Engineer: The target is a PadR family transcriptional regulator from Bacillota: MDGHDARKPNAPCVQGRMAKFMEPCLLLLLRGQRSHGYELMERLGDLGFEGTSSDMATLYRTLRQLEDDGMVLSEWEEGSQGPKKRVYELTEDGLILLENWALVIKENRDRLARFLVKYEQ

The starting antibody Fv is: VH: EVQLVESGGGLVRPGRSLRLSCTVSGFPNVVPSISWVRQAPGKGLEWISFIRIEEFGGTKEYAASVKGRFTISRDDSKNIAYLQMNSLKTEDTAVYYCTRVVTGRFSRRIRYRINVWGQGTTVTVSS VL: DIQMTQSPSSLSASVGDRVTITCRTSQDISDYLAWYQQKPGKAPKLLIFDADRLKTGVPSRFSGSGSGTVFTLTISSLQPEDFAAYYCQQTLELPITFGQGTRLEIK

Modelled complex:
């Protein structure tokens, strides 16, 4: 079995654009429920993230920036036994930011669809 | 990043009215939760009014010192929050700051953290 | 309403000193406390939120501690640019209330 994952982009600039997609993905996952950072990384797998050490670093940097900007909040998990874990949740402003991201993403989807139509011609 | 710019301050006589504006930029197409905080010359900070982001009820609150005289409002289409100040008194003389308040977790305790401050606009009430 | 009392009201210190400002609250506010710095003629800025969490970009010589009803802001090695007023704020409920402020003067 060869080790190549056909879903992984081969070009550095394409991979860099996936990293910039991290913010709206985190907002989306936090809309539905509070989550730990490691749980968020697992759930990001459905959105194309592989859980590399680079993805984990980007996840925590993004969460820190979102919290600093007031788009998420976090706290230590109450009543937990064993190592304490940080739980994240979306703020009111974070939901509004997500809604704006959804509009932007729809526009980009439409642009990409037009590109592919022309490409297939 | 969210930025706030106040305008509308000036010199007015007691009993007159003045409307302050807070222009919001760097936030998507709605006015976030906004508070007004004032600072009289040489004095500390005094919270005076709050308006919650419209999607979450748009509720308005006032400090006792201004209740009945001041009205907070918003126009989301213009990205502006307003403070209408009626029956002004000399004690209302202050720098007025527009502030963005981080409002909370949906079903949990709300954190009223002031995350962003405008530069302030000066209101002087004197004869 | 939650009353906030800062001590001291003013303070003189030298560059390099360790400075501590205390904020006491009239009721338990858990960790729902923020610290602001205000330089002369400027708007306040957020230094610390949730009692001990440093805002991005704030120098590491600033730290916060406390929970419940007693909180401290500490500057471990005072710098000339730290001349300012400092305010605590409870973030738990409306009405938003502030401490009366601490004016820090450099000797």
């Amino acid at each position: 079995m060869d080790g190549h994952d056909a879903r992984k982009p081969n070009a550095p600039c394409v991979q860099g654009r996936m990293a910039k997609f991290m913010e709206p993905c985190l907002l989306l996952l936090l809309r539905g429920q509070r989550s730990h950072g490691y749980e968020l990384m697992e759930r990001l797998g459905d959105l194309g993230f592989e859980g590399t050490s680079s993805d984990m670093a980007t996840l925590y940097r993004t969460l820190r920036q979102l919290e600093d900007d007031g788009m998420v909040l976090s706290e230590w998990e109450e009543g937990s036994q064993g190592p304490k874990k940080r739980v994240y949740e979306l703020t009111e402003d974070g939901l509004i930011l997500l809604e704006n991201w959804a509009l932007v993403i729809k526009e980009n989807r439409d642009r990409l669809a037009r590109f592919l139509v022309k490409y297939e011609q | 990043e969210v930025q706030l710019v106040e305008s509308g301050g000036g010199l007015v006589r007691p009993g007159r009215s003045l409307r302050l504006s807070c222009t919001v930029s760097g936030f998507p197409n709605v006015v976030p939760s906004i508070s007004w905080v004032r600072q009289a010359p040489g004095k500390g900070l005094e919270w005076i009014s709050f308006i919650r982001i419209e999607e979450f009820g748009g509720t308005k609150e006032y400090a006792a010192s201004v209740k009945g005289r001041f009205t907070i409002s918003r126009d989301d289409s213009k990205n502006i929050a307003y403070l209408q100040m009626n029956s002004l008194k000399t004690e209302d003389t202050a720098v007025y700051y527009c502030t963005r308040v981080v409002t909370g977790r949906f079903s949990r305790r709300i954190r009223y953290r002031i995350n962003v401050w405008g530069q302030g606009t000066t209101v002087t009430v004197s004869s | 309403d939650i009353q906030m009392t800062q001590s001291p009201s003013s303070l003189s210190a030298s560059v390099g000193d360790r400075v501590t400002i205390t904020c006491r609250t009239s009721q338990d506010i858990s960790d729902y406390l923020a610290w602001y710095q205000q330089k002369p003629g400027k708007a306040p800025k957020l230094l610390i939120f949730d009692a001990d969490r440093l805002k991005t970009g704030v120098p590491s010589r600033f730290s916060g501690s406390g929970s419940g009803t007693v909180f401290t802001l500490t500057i471990s090695s005072l710098q000339p640019e730290d001349f300012a007023a400092y305010y605590c704020q409870q973030t738990l409920e409306l009405p938003i209330t502030f401490g009366q402020g601490t004016r820090l003067e450099i000797k």

Analyst: Every structure and binding outcome here is a computed prediction, and none is a measurement.

Engineer: The first step is H:T103V in CDR-H3, with H: and L: marking the binder's chains, each numbered sequentially. The threonine hydrogen-bonds to the target's E92. What is the expected effect on binding?

Analyst: It is expected to enhance binding. The valine packs against E92, their backbones share a hydrogen bond, and H:R105 also comes to rest on E92. A backbone bond needs no hydroxyl, so a small branched hydrophobic group probably suits this spot better. This becomes the template, our best design so far.

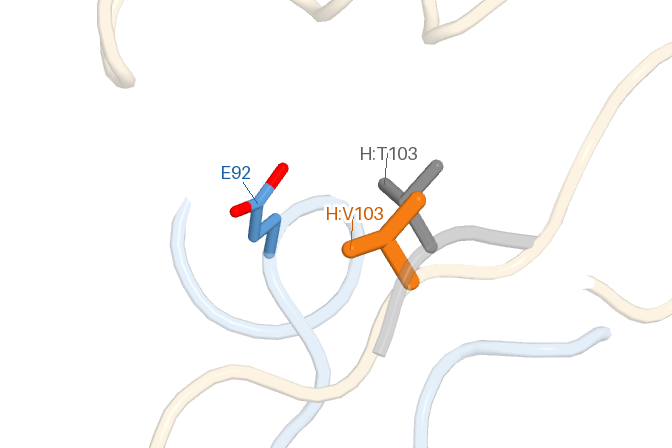
H:T103V beside E92, with the old side chain gray, the new one orange and the target blue. Throughout, dashed lines are the polar contacts of just the one model drawn; the discussion ignores those that don't recur across predictions.

Engineer: Next is H:R52N in CDR-H2, where arginine forms a salt bridge with E92. Harmful or helpful?

Analyst: Very harmful, going by the prediction. The modelled pose is too uncertain to say what the asparagine touches. It is shorter and uncharged, so losing the salt bridge is a plausible cause. The template stays.

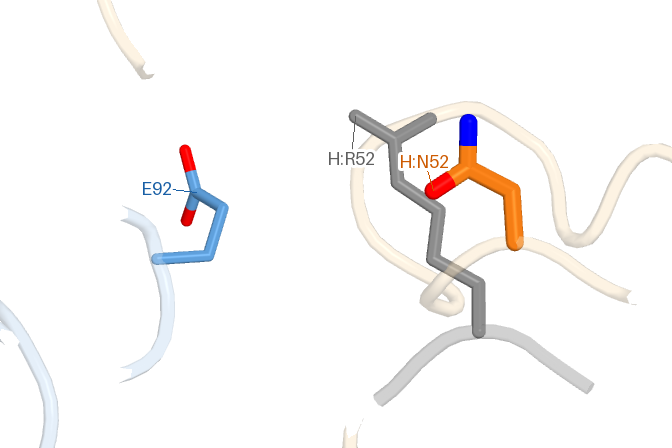
H:R52N with the target's E92.

Engineer: Now H:G104F with L:R53N. The CDR-H3 glycine only grazes L73 and E89 through E92. The CDR-L2 arginine pairs with E67, hydrogen-bonds to S74 and lies against R86, though its charge is near both R86 and R64. Does this help or harm?

Analyst: It harms predicted binding badly. The phenylalanine packs on L73 and the asparagine hydrogen-bonds to R86, but the E67 salt bridge goes, as do contacts from H:R105 and H:R111. Bulk in place of glycine may distort the loop, or the lost charge pair may matter more; this step cannot separate them.

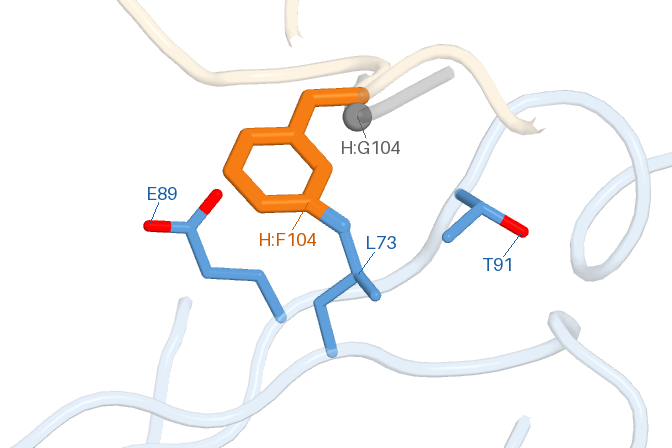
H:G104F with L73, E89 and T91.

Engineer: Take H:R52S with H:F56Y, both in CDR-H2. The arginine bridges to E92, and the phenylalanine rests on E92 and L95. Would the complex be more or less stable?

Analyst: Less stable, in the model. Neither new residue keeps a consistent hold on the target, and H:F27 leaves D93, despite added contacts from H:P28 and L:F49. This fits a need for arginine at H:52, though the tyrosine may share the blame.

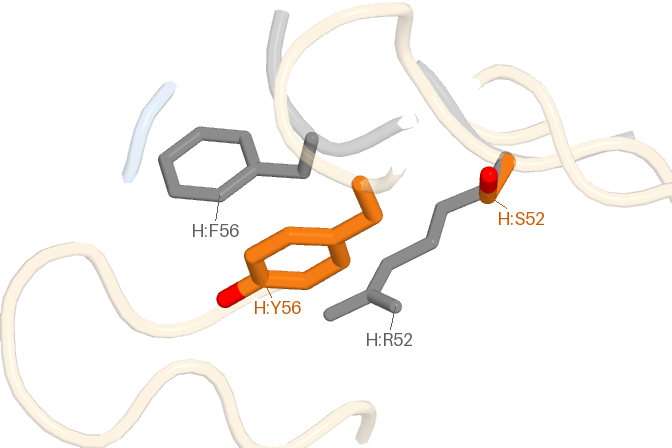
H:F56Y and H:R52S, with the old binder laid onto the new pose and no target residue near enough to draw.

Engineer: What should we expect from H:F56N with L:Y32W? That replaces the ring on E92 and L95, along with a CDR-L1 tyrosine that just brushes E75.

Analyst: Binding is expected to diminish. The asparagine touches and hydrogen-bonds to E92, and H:S33 bonds there too, but the L95 contact disappears and the tryptophan finds no lasting partner. Extra polar bonds may not repay the lost hydrophobic packing, although either substitution could be responsible.

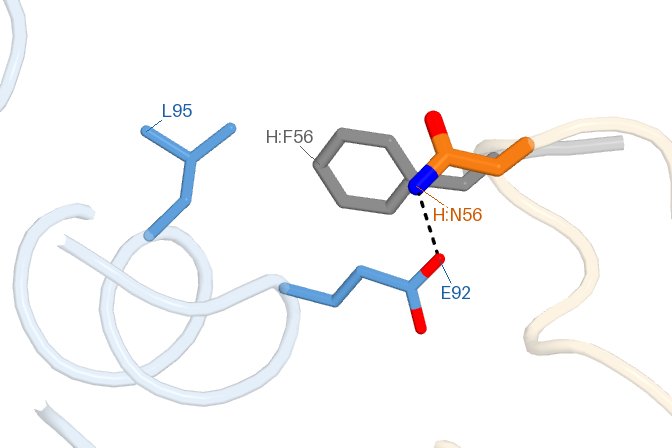
H:F56N with E92 and L95.

Engineer: Then H:R100L with H:R113L, in CDR-H3. H:R100 forms a salt bridge with D93 and hydrogen-bonds to the backbone of D69 and G70. H:R113 bonds to the backbone of E67. Helpful or harmful?

Analyst: Strongly harmful, the prediction says. H:L100 hardly reaches D93, and H:L113 makes no dependable contact. Leucine's side chain offers neither charge nor hydrogen-bond donors, which likely matters on this acidic surface. How the loss divides between the two is unknown.

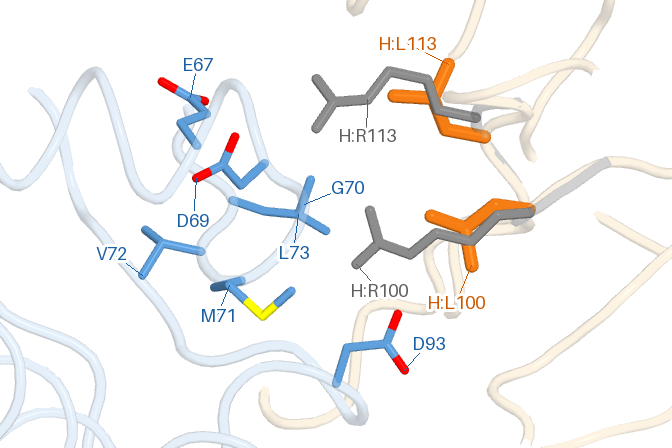
H:R100L and H:R113L with E67, D69 through L73, and D93.

Engineer: L:D50W replaces a CDR-L2 aspartate that sits near the like-charged E67. Tell me plainly whether it helps or harms.

Analyst: It harms, as modelled. The tryptophan packs on S74 and E75, and H:R111 gains a salt bridge with E89. However, H:R111 loses its bond to the S74 backbone and H:R105 leaves E92. The large ring may displace CDR-H3, costing more than relief from the repulsion is worth.

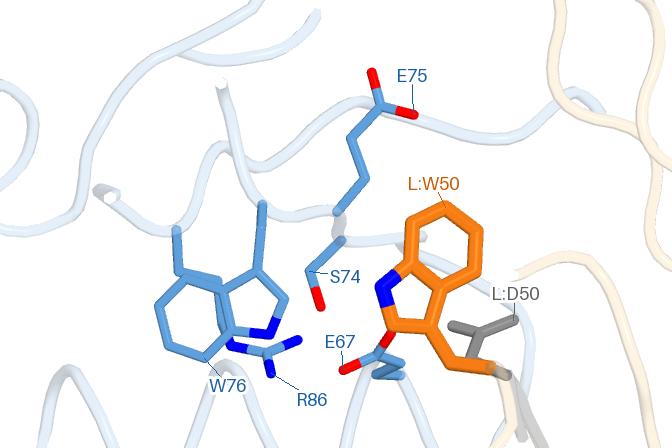
L:D50W with E67, S74, E75, W76 and R86.

Engineer: In the same loop, L:K55 hydrogen-bonds to the backbone of D68. With L:K55D, is the complex more or less stable?

Analyst: It is predicted to be less stable. The aspartate puts a negative charge beside D68, while L:F49 loses E67 and H:R111 loses its bond to S74. Repulsion from the acidic E67 and D68 patch is the likely reason.

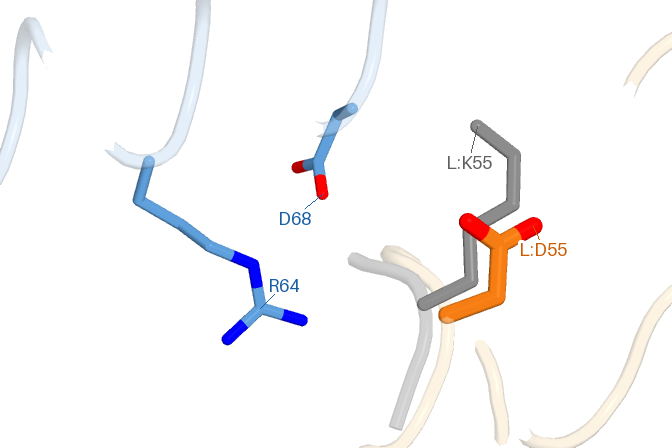
L:K55D with R64 and D68.

Engineer: What is the expected effect of H:F56K alone, again replacing the ring that lies on E92 and L95?

Analyst: Weaker binding is expected. The lysine scarcely touches E92 and misses L95, and the salt bridge from H:R111 to E75 is lost. This isolates the position: nonpolar packing seems more useful here than a charge opposite to the glutamate's. We still carry only H:T103V.

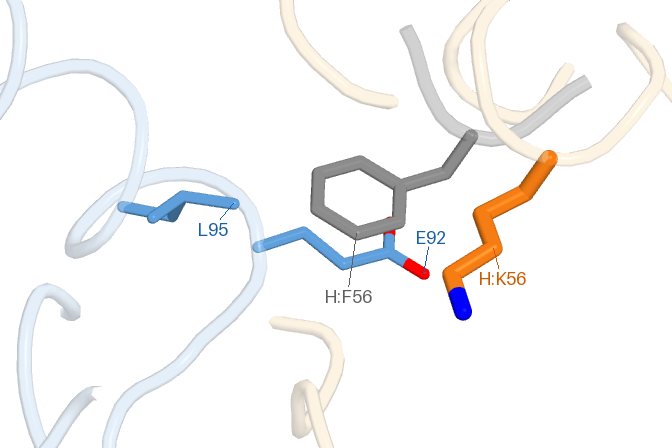
H:F56K with E92 and L95.

Engineer: Next, H:R100S with H:V103S. The arginine holds D93 and the backbone of D69 and G70, while the valine packs on E92 and shares a backbone bond with it. Harmful or helpful?

Analyst: Harmful by a wide margin, according to the prediction. H:S103 keeps the backbone bond without the packing, H:S100 has no regular contact, and H:F27 comes away from M71, D93 and I96. Both replacements of H:R100 accompany large losses, suggesting an anchor, though neither comes alone.

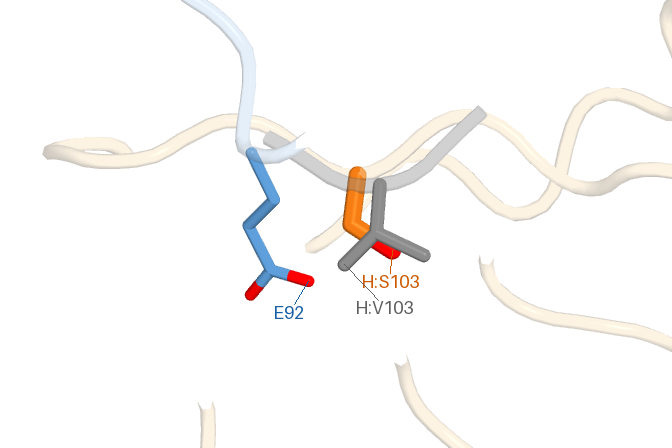
H:V103S with E92.

Engineer: Now H:I53L with H:E55K, in CDR-H2. The isoleucine touches E92 and I96, and the glutamate lies against I96. Does the pair help or harm?

Analyst: It helps predicted binding. The leucine keeps both contacts and adds D93. The lysine packs along L95 and E99 and forms a salt bridge with E99, which faces a like charge from H:E55 in the starting design. The charge reversal is an appealing explanation, but the leucine's fit may contribute. Both join the template.

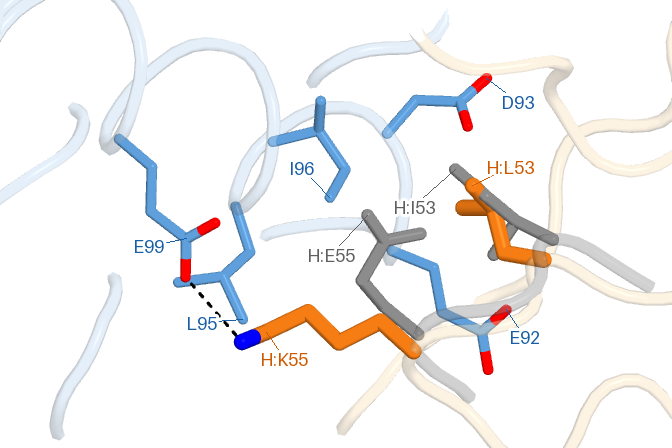
H:I53L and H:E55K with E92, D93, L95, I96 and E99.

Engineer: In CDR-H1, H:F27 now rests on D93 and I96. Would H:F27N make the complex more or less stable?

Analyst: Less stable, by the computation. The asparagine has no persistent contact, and H:P28 loses N100, H:K55 loses L95 and H:R105 loses L90. The ring probably both covers I96 and helps seat the neighboring loops, which a small polar group does poorly.

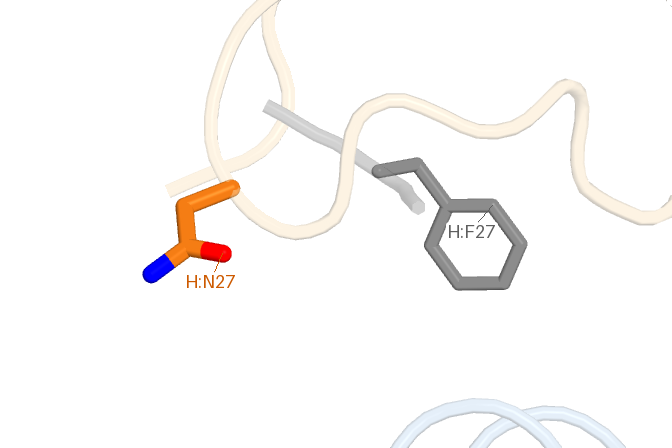
H:F27N, with the old binder laid onto the new pose and no target residue close enough to show.

Engineer: Consider H:V102N with L:T56Q. The CDR-H3 valine packs on G70, L73 and T91. The CDR-L2 threonine hydrogen-bonds to D68 through both backbone and side chain. What effect is expected?

Analyst: Reduced binding is expected. The asparagine stays on G70 and bonds to its backbone, but gives up L73 and T91. The glutamine touches D68 without either hydrogen bond. Both original residues seem better fitted to their sites, and either loss could explain the result.

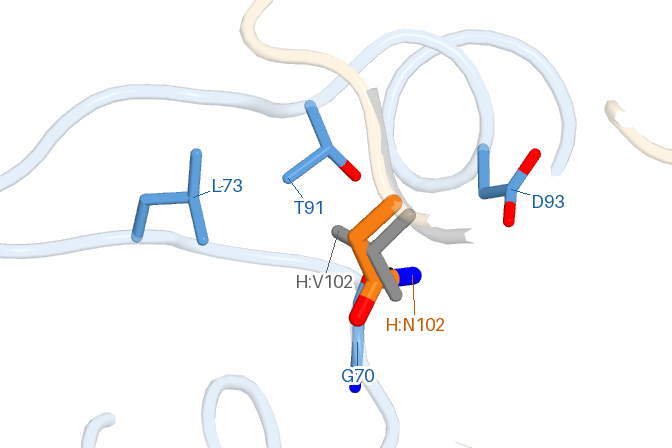
H:V102N with G70, L73, T91 and D93.

Engineer: And H:F56G with H:G104I? The phenylalanine covers E92 and L95, and the glycine lightly skims L73, E89, T91 and E92. Helpful or harmful?

Analyst: Severely harmful, in the prediction. The isoleucine packs on L73 and T91, but H:G56 only brushes E92, and H:L53, H:K55 and H:V102 each lose a contact. Removing the ring probably costs again. Both larger residues at H:104 also appear in much poorer designs, so the loop may need glycine there, though neither is tested alone.

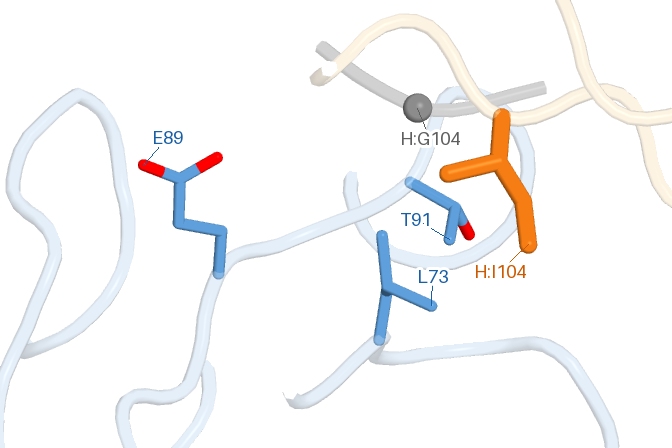
H:G104I with L73, E89 and T91.

Engineer: Then H:F106I with H:R108G, in CDR-H3. The phenylalanine lies on R31, G32, R34 and E89, with a backbone bond to E89. The arginine has no stable partner. Does this help or harm?

Analyst: It helps, as modelled. The isoleucine sits on a different patch, the strand residues L73, S74, E75, V87 and E89. H:S107 gains a hydrogen bond to E75, while H:R105 releases R31, L90 and T91. The glycine makes no steady contact, but may let the loop settle toward the strands. Neither substitution can take sole credit, and both enter the template.

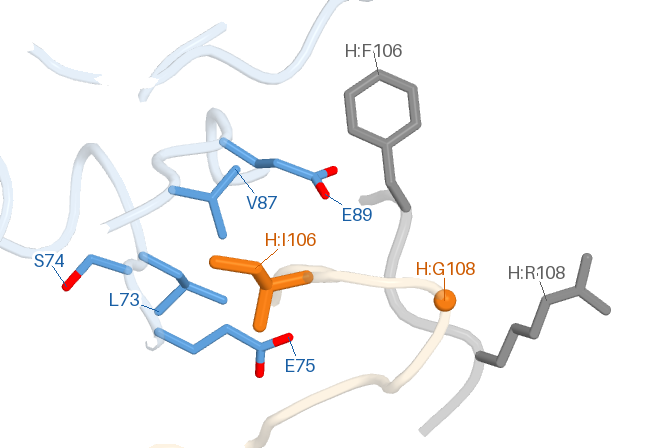
H:F106I and H:R108G with L73, S74, E75, V87 and E89, the old binder laid onto the new pose.

Engineer: Which design is best overall?

Analyst: That one, carrying H:I53L, H:E55K, H:T103V, H:F106I and H:R108G. It is predicted to bind far better than the start, with a confidently modelled interface. Its sequence is: VH: EVQLVESGGGLVRPGRSLRLSCTVSGFPNVVPSISWVRQAPGKGLEWISFIRLEKFGGTKEYAASVKGRFTISRDDSKNIAYLQMNSLKTEDTAVYYCTRVVVGRISGRIRYRINVWGQGTTVTVSS VL: DIQMTQSPSSLSASVGDRVTITCRTSQDISDYLAWYQQKPGKAPKLLIFDADRLKTGVPSRFSGSGSGTVFTLTISSLQPEDFAAYYCQQTLELPITFGQGTRLEIK

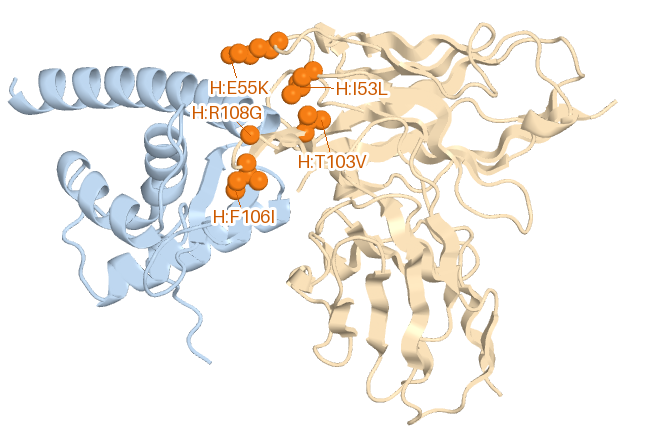
The final complex, with the target pale blue, the binder pale orange and the side chains changed from the start as orange spheres.

Engineer: So what does this target want from a binder?

Analyst: The predictions favor positive charges facing its acidic helices: H:R52 at E92, H:R100 at D93, H:K55 at E99, L:R53 at E67 and L:K55 at D68. Hydrogen bonds from H:R113 to the E67 backbone and L:T56 to D68 support these.

They also favor nonpolar packing, with phenylalanine at H:27 and H:56, leucine at H:53 and valine at H:103 along the helix from E92 to I96. Compact hydrophobic side chains at H:102 and H:106 cover G70, T91 and the strands around L73.

They disfavor stripping the anchoring arginines, placing an acid beside D68, and trading those phenylalanines for polar or tiny residues. Bulk at L:50, and possibly H:104, also fares poorly despite making new contacts. The evidence is clearest at H:27, H:52, H:56, H:103, L:50 and L:55, where substitutions stand alone.